# Substitutions in a minibinder against Delepquintavirus RuvC

The target is RuvC from Delepquintavirus.

Target sequence: MRVCGIDPSMKTGFVVLDPDGGVLVAVKVEFTDAKGYHRLQLIAKSLGSLVNEWKPDIVVVEGQGFANKFTKVEQTHAHMIVRQSLYTAGIGWYDAPPTTVKKLTTGKGDAKKADMAKSVKERWGFISKSDDVVDAYAMAQIARQIALTGAIPTGVKKHEEPSLP

Starting minibinder: MKITAKQIGEDTYEVDMEGEDFKDRYEVSIVNKNPPIYEILKMFAESDNYTLSKEDIEQIKEAALEEYKKQ

This is the structural model for those sequences.
Amino acid sequence: MRVCGIDPSMKTGFVVLDPDGGVLVAVKVEFTDAKGYHRLQLIAKSLGSLVNEWKPDIVVVEGQGFANKFTKVEQTHAHMIVRQSLYTAGIGWYDAPPTTVKKLTTGKGDAKKADMAKSVKERWGFISKSDDVVDAYAMAQIARQIALTGAIPTGVKKHEEPSLP
Amino acid sequence: MKITAKQIGEDTYEVDMEGEDFKDRYEVSIVNKNPPIYEILKMFAESDNYTLSKEDIEQIKEAALEEYKKQ
Repeated sequence: MRVCGIDPSMKTGFVVLDPDGGVLVAVKVEFTDAKGYHRLQLIAKSLGSLVNEWKPDIVVVEGQGFANKFTKVEQTHAHMIVRQSLYTAGIGWYDAPPTTVKKLTTGKGDAKKADMAKSVKERWGFISKSDDVVDAYAMAQIARQIALTGAIPTGVKKHEEPSLP
Repeated sequence: MKITAKQIGEDTYEVDMEGEDFKDRYEVSIVNKNPPIYEILKMFAESDNYTLSKEDIEQIKEAALEEYKKQ
């Protein structure tokens, strides 16, 4: 069994753990030498490859935050790319809002990046130079909690495809 | 396929992978010691093949680790 956390962005974090919490892969998908739809294409192909290669059994994906009304369209596209890759691979996922991920990890829904990194280090001994990988790791631990307990934490929701009439 | 690595910082390595019709570059950080974590950034792609297979990941990790051991 493999569990996975994904932090969608133009710097998408992707972390896979085994059931014992061992890190099988930890990647930041970022293409600094590309822009626009070419950059999105590169991210999409890389995520598609990762999802198909690792085929995680339980996946937690961070939901897009809309607190800032000037959210870039590219961020919205990155969120779509992650979910489309999972859907195309036939892999289900859970959605967790950013405040839920922060609260489950640090006890505070308004936690800062430093608080997240500190809590991840204190709770699991995991250190990364990337905030995106730290966040993906936190989501992978939420996925691991679901795998070990069979319970879905408050604020985390299983994705259900809409039904046709 | 040719894989080379060079140190670009403390515990940070630049890994180049070059094949017949592609060149990819990764930045790899070895920051966790048990087990090691490899942060991979794909900085440059000149090929139609934009995949990152399990085999590619292991080759990138191995190249970075070999440079790390030279310290």

The structures described here are computed, as is every judgment of whether a substitution strengthens binding, weakens it or leaves it alone; nothing was measured.

1. Changing isoleucine 37 to valine, lysine 42 to alanine and methionine 43 to isoleucine is predicted to impair binding. In the starting design, loop residue Ile37 rests on the target's Val23 and Phe126. In the binder's fourth strand, Lys42 lies against target Phe31 and Met43 grazes target Glu30 and Thr32. The variant cannot be placed reliably, and the three effects cannot be separated. The starting design remains the baseline.

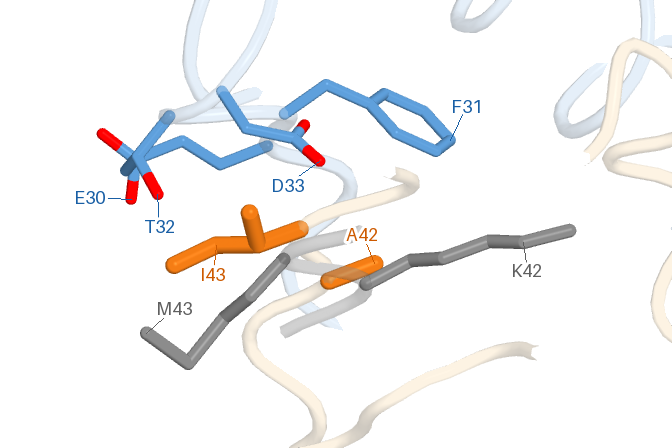
Lysine 42 to alanine and methionine 43 to isoleucine, overlaid on the baseline pose near target Glu30, Phe31, Thr32 and Asp33, with old side chains gray, new ones orange and target residues blue. Dashes in these pictures mark polar contacts in a single prediction; the description keeps to bonds found in a majority of the models.

2. Glutamate 39 to glycine, also in the fourth strand, is predicted to impair binding. Glu39 lies against the target's Ser128 and hydrogen-bonds to it. The variant has no dependable pose, but glycine cannot make that side-chain bond and tends to destabilize strands, so either could be responsible.

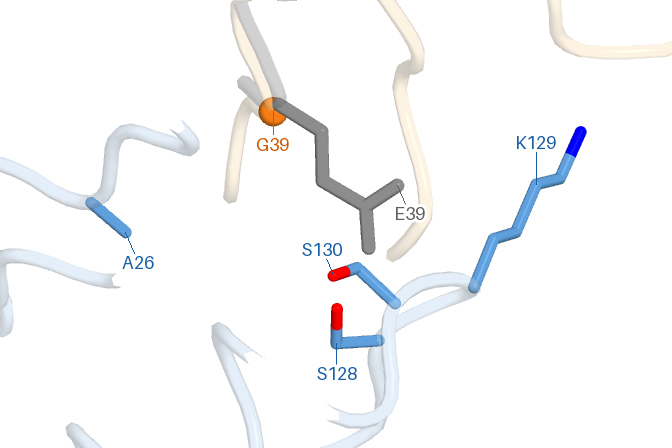
Glutamate 39 to glycine, overlaid on the baseline pose beside target Ala26, Ser128, Lys129 and Ser130.

3. With isoleucine 57 changed to valine in the binder's helix, predicted binding is essentially unchanged. Ile57 only brushes the target's Val25, Leu50 and Trp54, so there may be little to lose by removing one carbon. The variant's placement is uncertain, and the baseline keeps isoleucine.

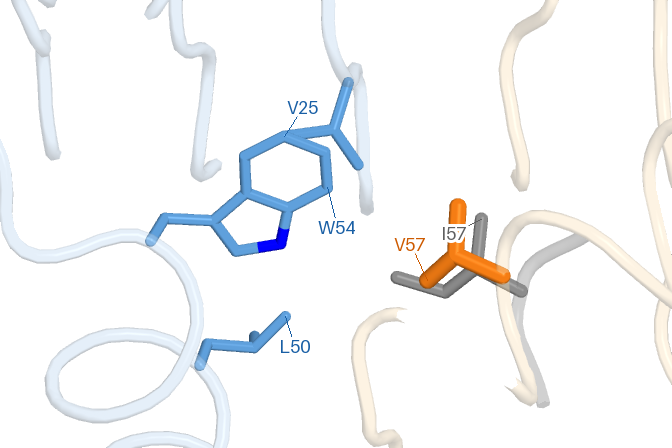
Isoleucine 57 to valine, with target Val25, Leu50 and Trp54.

4. Together, glutamate 39 to arginine, phenylalanine 44 to alanine and lysine 54 to arginine are predicted to impair binding. The design reverses the charge of the residue that bonds to target Ser128 and removes a ring that lies on target Asp33. In the helix, Lys54 sits against target Glu53 and Trp54 but near the like-charged target Arg2, a repulsion arginine would not relieve. No reliable complex emerges to show which matters most.

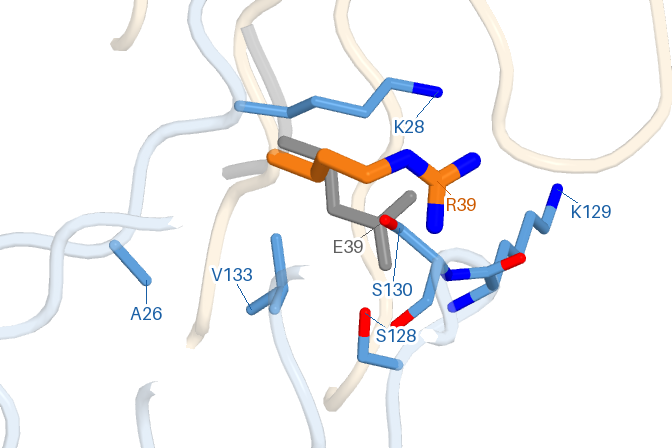
Glutamate 39 to arginine, overlaid on the baseline pose among target Ala26, Lys28, Ser128, Lys129, Ser130 and Val133.

5. Phenylalanine 44 to tyrosine, in the fourth strand, is predicted to improve binding. Where Phe44 leans on target Asp33, Tyr44 only skims target Phe31 and Asp33, while the binder's Glu39 gains contact with target Ala26. A hydroxyl may suit these partly polar surroundings, but the local contacts do not explain the gain. This design becomes the baseline.

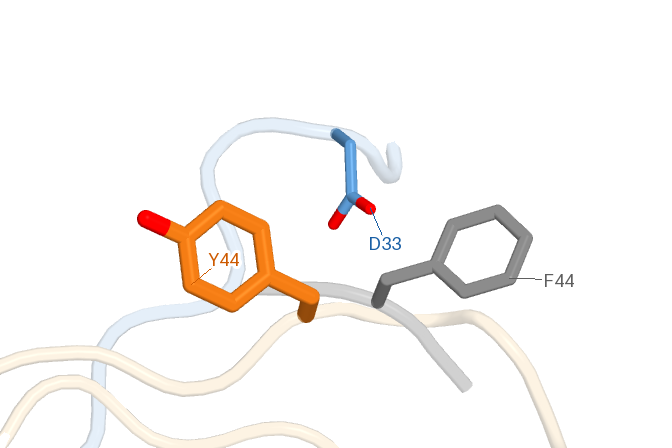
Phenylalanine 44 to tyrosine, beside target Asp33.

6. The combination of serine 29 to alanine, glutamate 46 to aspartate and tyrosine 50 to phenylalanine is predicted to improve binding greatly. Position 29, in the third strand, stays against target Lys129, and loop position 46 has no lasting target contact either way. In the same loop, Phe50 keeps the tyrosine's contact with target Phe31 and adds target Ser46. Elsewhere, the binder's Asn32 settles against target Phe126 and Ile127, and its Lys42 against target Glu30. Dropping hydroxyls may ease burial against nonpolar surfaces, though no single substitution can be credited. All three are carried forward.

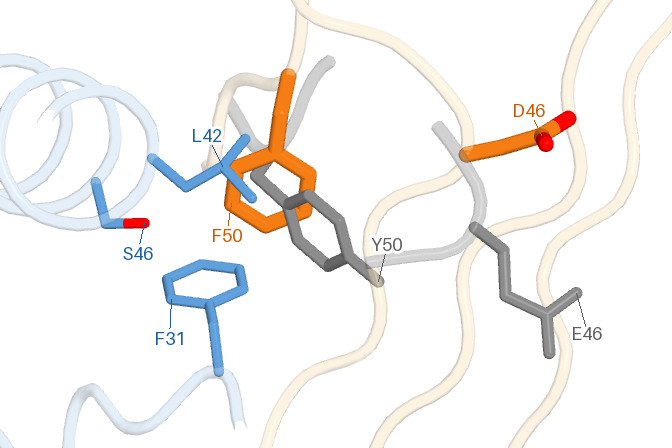
Tyrosine 50 to phenylalanine and glutamate 46 to aspartate, with target Phe31, Leu42 and Ser46.

7. Leucine 41 to arginine, tyrosine 44 to glutamine and threonine 51 to asparagine are jointly predicted to impair binding severely. In the baseline, strand residue Leu41 lies against target Lys129, Tyr44 rests on target Asp33, and loop residue Thr51 grazes target Ser49. The variant has no trustworthy pose. A positive charge beside Lys129 is a plausible problem, but so is the loss of the aromatic ring.

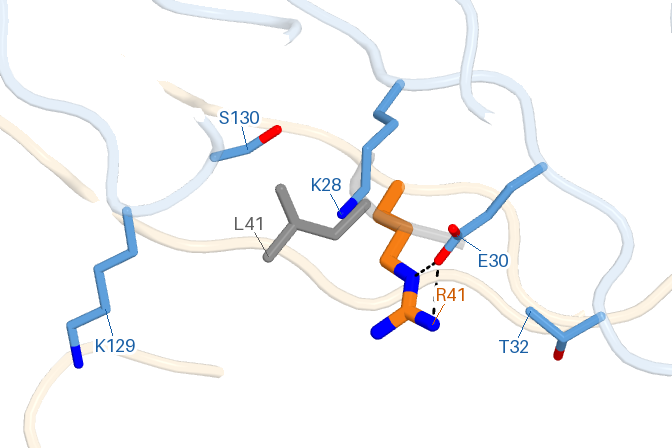
Leucine 41 to arginine, with target Lys28, Glu30, Thr32, Lys129 and Ser130.

8. Two loop substitutions, tyrosine 38 to phenylalanine and aspartate 48 to glutamate, are predicted to improve binding. Either ring at position 38 makes only glancing contact with target Ala26. Asp48 hydrogen-bonds to target His38 and, through its backbone, to target Lys45, whereas Glu48 merely brushes Lys45. The new packing appears elsewhere: binder Val31 on target Lys129, Phe50 on target Leu42, and Ile57 on target Val25. Meanwhile, binder Asn32 stops packing against target Phe126 and Ile127, and Lys42 leaves target Thr32. The benefit may come from a small resettling of the whole binder. The pair joins the baseline.

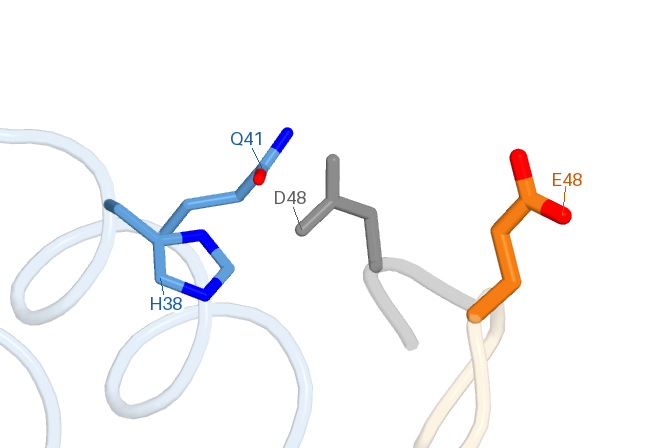
Aspartate 48 to glutamate, with target His38 and Gln41.

9. Taking phenylalanine 38 to methionine is predicted to impair binding sharply. Both residues scarcely reach target Ala26, so direct contact does not account for it. Binder Val31 loses target Lys129 and Lys42 loses target Glu30, although Glu48 gains a backbone hydrogen bond to target Lys45. The ring may help shape the binder just ahead of the fourth strand.

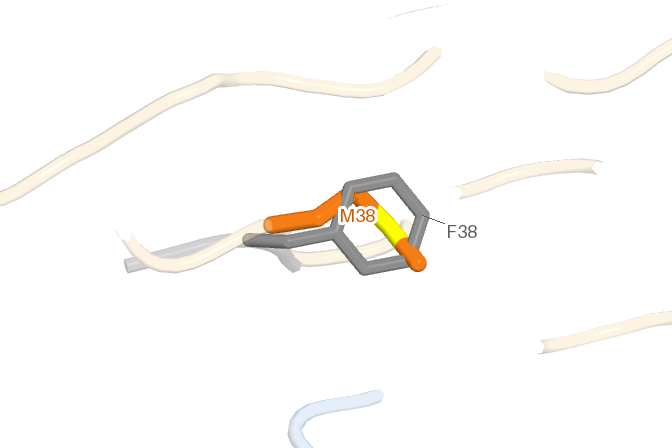
Phenylalanine 38 to methionine, with no target residue near enough to be drawn.

10. Methionine 43 to leucine is predicted to impair binding severely. In this baseline, Met43 lies on the target's Val29 and Phe31, and its backbone hydrogen-bonds to that of target Glu30. The leucine variant cannot be positioned with confidence. Since both residues are hydrophobic, shape is the likelier issue: a slender, flexible chain may fit where a branched one does not.

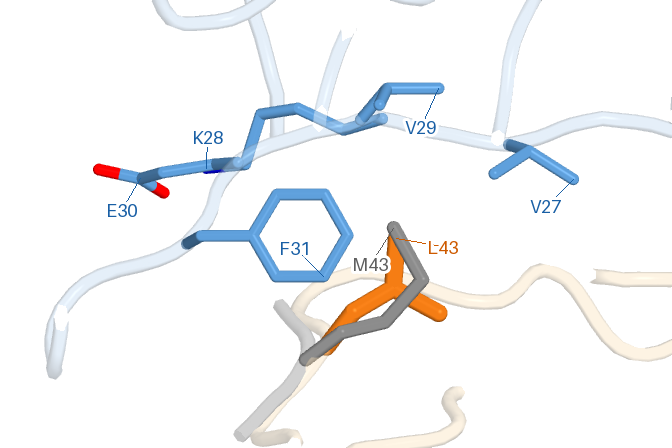
Methionine 43 to leucine, along the target stretch from Val27 to Phe31.

11. A design with aspartate 11 to serine, lysine 42 to arginine and glutamate 48 to arginine is predicted to impair binding heavily. Loop residue Asp11 forms a salt bridge with target Lys129, Lys42 lies against target Glu30, and Glu48 brushes target Lys45. No reliable pose is found. Serine cannot keep the salt bridge and Arg48 would bring positive charge near a lysine, but neither effect is tested alone.

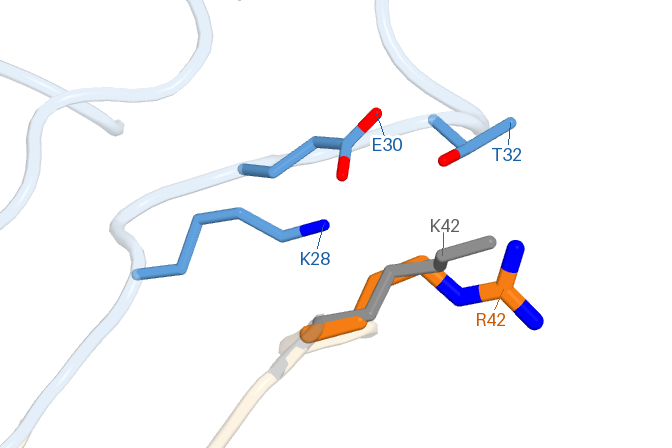
Lysine 42 to arginine, overlaid on the baseline pose near target Lys28, Glu30 and Thr32.

12. Pairing leucine 41 to valine with serine 53 to valine is predicted to impair binding greatly. Leu41 packs against target Lys129, while loop residue Ser53 is only lightly in touch with target Ser49 and Glu53. The variant's placement is unresolved. Valine may be too short to reach the lysine, though the substitution at 53 could also contribute.

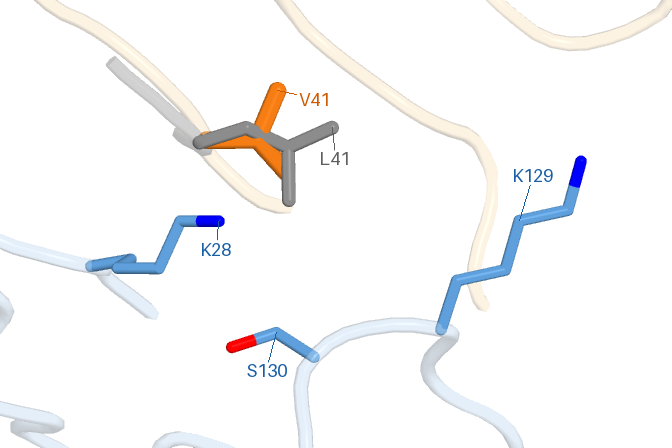
Leucine 41 to valine, with target Lys28, Lys129 and Ser130.

13. Glutamate 39 to serine, together with glutamate 48 to tyrosine, is predicted to impair binding sharply. Glu39 now lies against target Ala26 and Ser128, hydrogen-bonding to Ser128 and to the backbone of target Lys129. Glu48 has only its light contact with target Lys45. Position 39 thus seems to have more to lose, but the variant gives no dependable complex to confirm it.

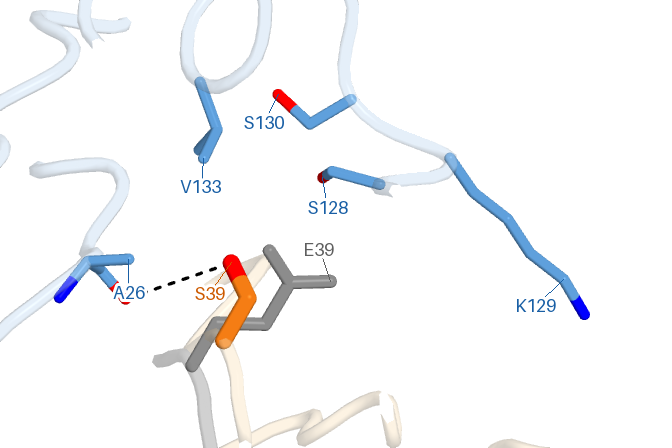
Glutamate 39 to serine, with target Ala26, Ser128, Lys129, Ser130 and Val133.

14. Valine 31 to alanine, in the loop after the third strand, is predicted to improve binding. Val31 touches target Lys129; Ala31 keeps that contact and adds target Ile127, which the binder's Asn32 also packs against again. The smaller side chain probably lets the two loops approach more closely. This is the new baseline.

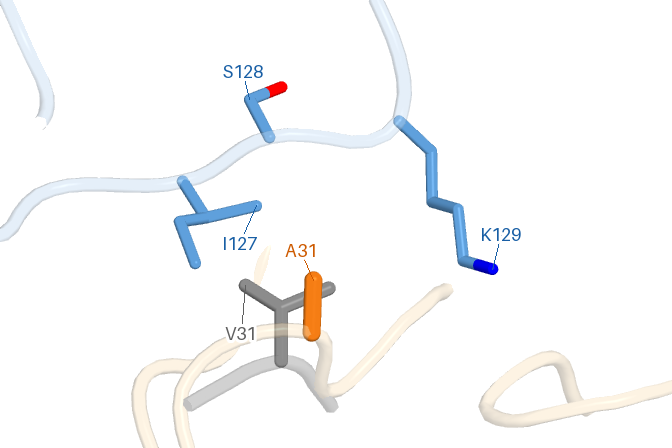
Valine 31 to alanine, beside target Ile127, Ser128 and Lys129.

15. Replacing leucine 41 with histidine is predicted to impair binding severely. His41 lies against target Lys28 instead of Lys129, and the binder's Glu10 loses its backbone hydrogen bond to Lys129, while Asp11 and Ala29 stop packing against it. Leucine seems to supply a nonpolar surface of the right shape for the lysine's hydrocarbon stem, holding it where the other binder residues can reach it.

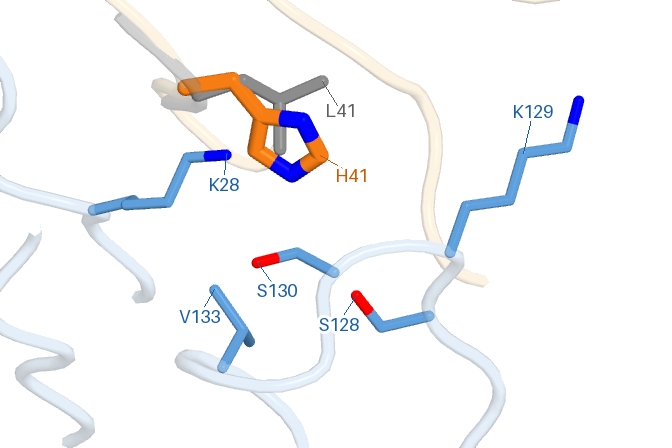
Leucine 41 to histidine, with target Lys28, Ser128, Lys129, Ser130 and Val133.

16. On its own, methionine 43 to isoleucine is predicted to impair binding greatly. Ile43 retains the backbone bond to target Glu30 and the contact with target Phe31, but misses target Val29. Further off, binder Asp11 loses its packing and salt bridge with target Lys129, and Ala31 leaves target Ile127; a new backbone bond from Glu48 to target Lys45 does not compensate. As with leucine, a shorter, branched side chain appears to seat the strand poorly.

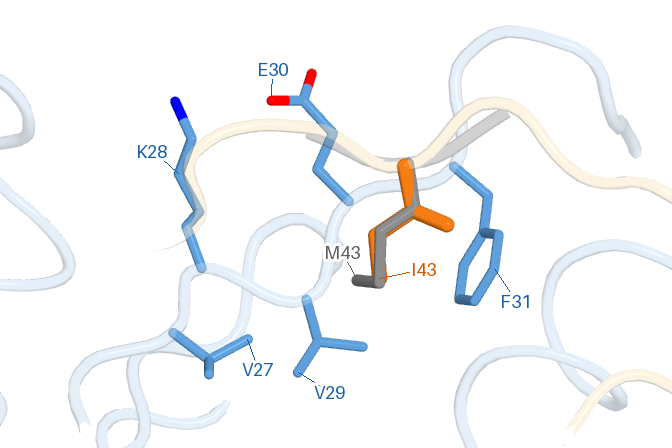
Methionine 43 to isoleucine, with target Val27, Lys28, Val29, Glu30 and Phe31.

17. Leucine 41 to methionine plus lysine 42 to proline is predicted to impair binding heavily. Met41 trades target Lys129 for Lys28. Pro42 gives up target Glu30 for Val29 and Phe31, making a backbone bond to Phe31, while binder Met43 gains packing on target Glu30 and a backbone bond to target Asp33. This suggests that the strand pairing has slipped, perhaps because proline has no amide hydrogen to donate. Binder Asn32 gains target Phe126, but Glu10 and Asp11 both release target Lys129. Either substitution could be responsible.

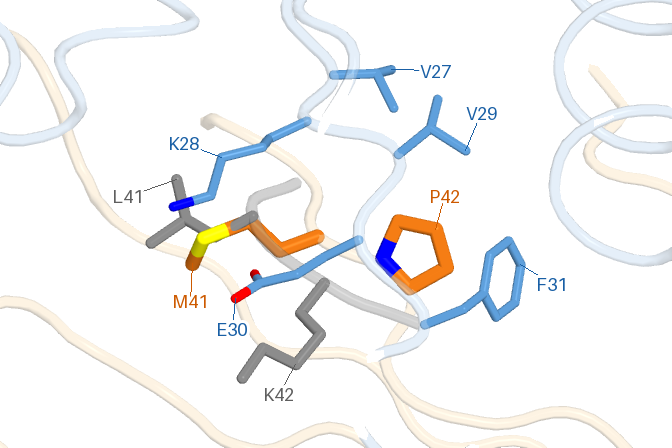
Lysine 42 to proline and leucine 41 to methionine, with the old binder overlaid on the new pose along target Val27 to Phe31.

18. Alanine 45 to glutamine, just after the fourth strand, is predicted to impair binding. Both residues contact the target's Phe31 and Leu42, but with glutamine, binder Phe50 loses Leu42, and Asp11 loses its packing and salt bridge with target Lys129. The longer, polar side chain probably crowds this hydrophobic patch and displaces the binder.

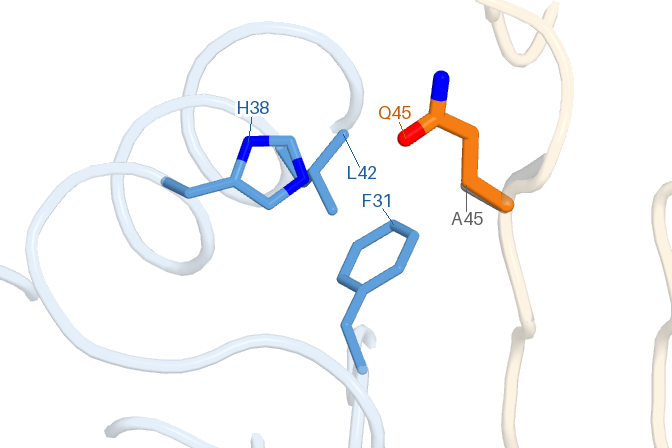
Alanine 45 to glutamine, with target Phe31, His38 and Leu42.

19. Made alone, glutamate 39 to serine is predicted to impair binding severely. Ser39 still touches target Ala26 but has neither the contact with target Ser128 nor the hydrogen bonds to Ser128 and the Lys129 backbone. Binder Thr12 gains a hydrogen bond to target Lys129, yet Glu10 loses its backbone bond to that lysine, and Asp11 and Ala29 no longer pack against it. Glutamate's reach and carboxylate both appear to matter, consistent with the glycine and arginine variants.

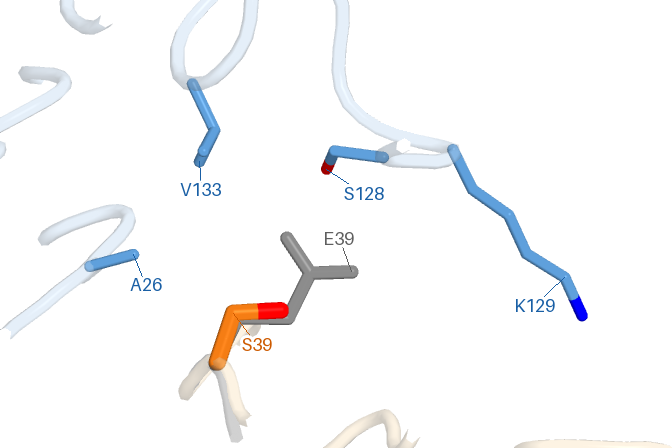
Glutamate 39 to serine, with target Ala26, Ser128, Lys129 and Val133.

The best design overall is design 14, which is predicted to bind far better than the starting design and has a confidently modelled interface. It carries Ala29, Ala31, Phe38, Tyr44, Asp46, Glu48 and Phe50.

Final sequence: MKITAKQIGEDTYEVDMEGEDFKDRYEVAIANKNPPIFEILKMYADSENFTLSKEDIEQIKEAALEEYKKQ

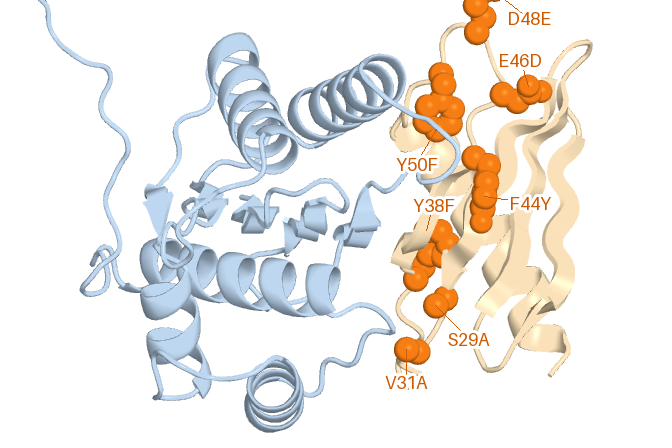
The whole final complex, with the target pale blue, the binder pale orange and side chains that differ from the start shown as orange spheres.

The predictions favor a binder that pairs a strand with the target's Ala26 to Glu30 segment, through the backbones of binder Ile40 and Met43, and grips the surfaces on either side. On one side is the target loop bearing Ile127, Ser128 and Lys129. Here the binder does best with glutamate at 39 for hydrogen bonds, leucine at 41 against Lys129, and a small alanine at 31 for close approach. In the final model, Asp11 adds a salt bridge, while Glu10, Thr12, Ala29 and Asn32 complete the hold on this loop and Ile37 covers target Val23 and Phe126.

On the other side, the target's Val29, Phe31 and Leu42 form a hydrophobic patch. The predictions favor unbranched methionine at binder position 43 and alanine at 45, with phenylalanine at 50 supported only as part of a combination. Binder Leu52, Lys54 and Ile57 extend the contact toward target Leu50, Trp54 and Val25. Phenylalanine is preferred to methionine at 38, and tyrosine to phenylalanine at 44, although direct contacts explain neither preference.

The predictions argue against shortening Glu39, branching position 43, putting a larger polar residue at 45 or removing the ring at 38. Every design that replaces Leu41 also fares poorly, as does the one with proline in the pairing strand, though only histidine at 41 is tested alone. Even swaps between similar hydrophobic residues can be costly, and the cost often appears some distance away, as a looser modelled hold on the target's Lys129.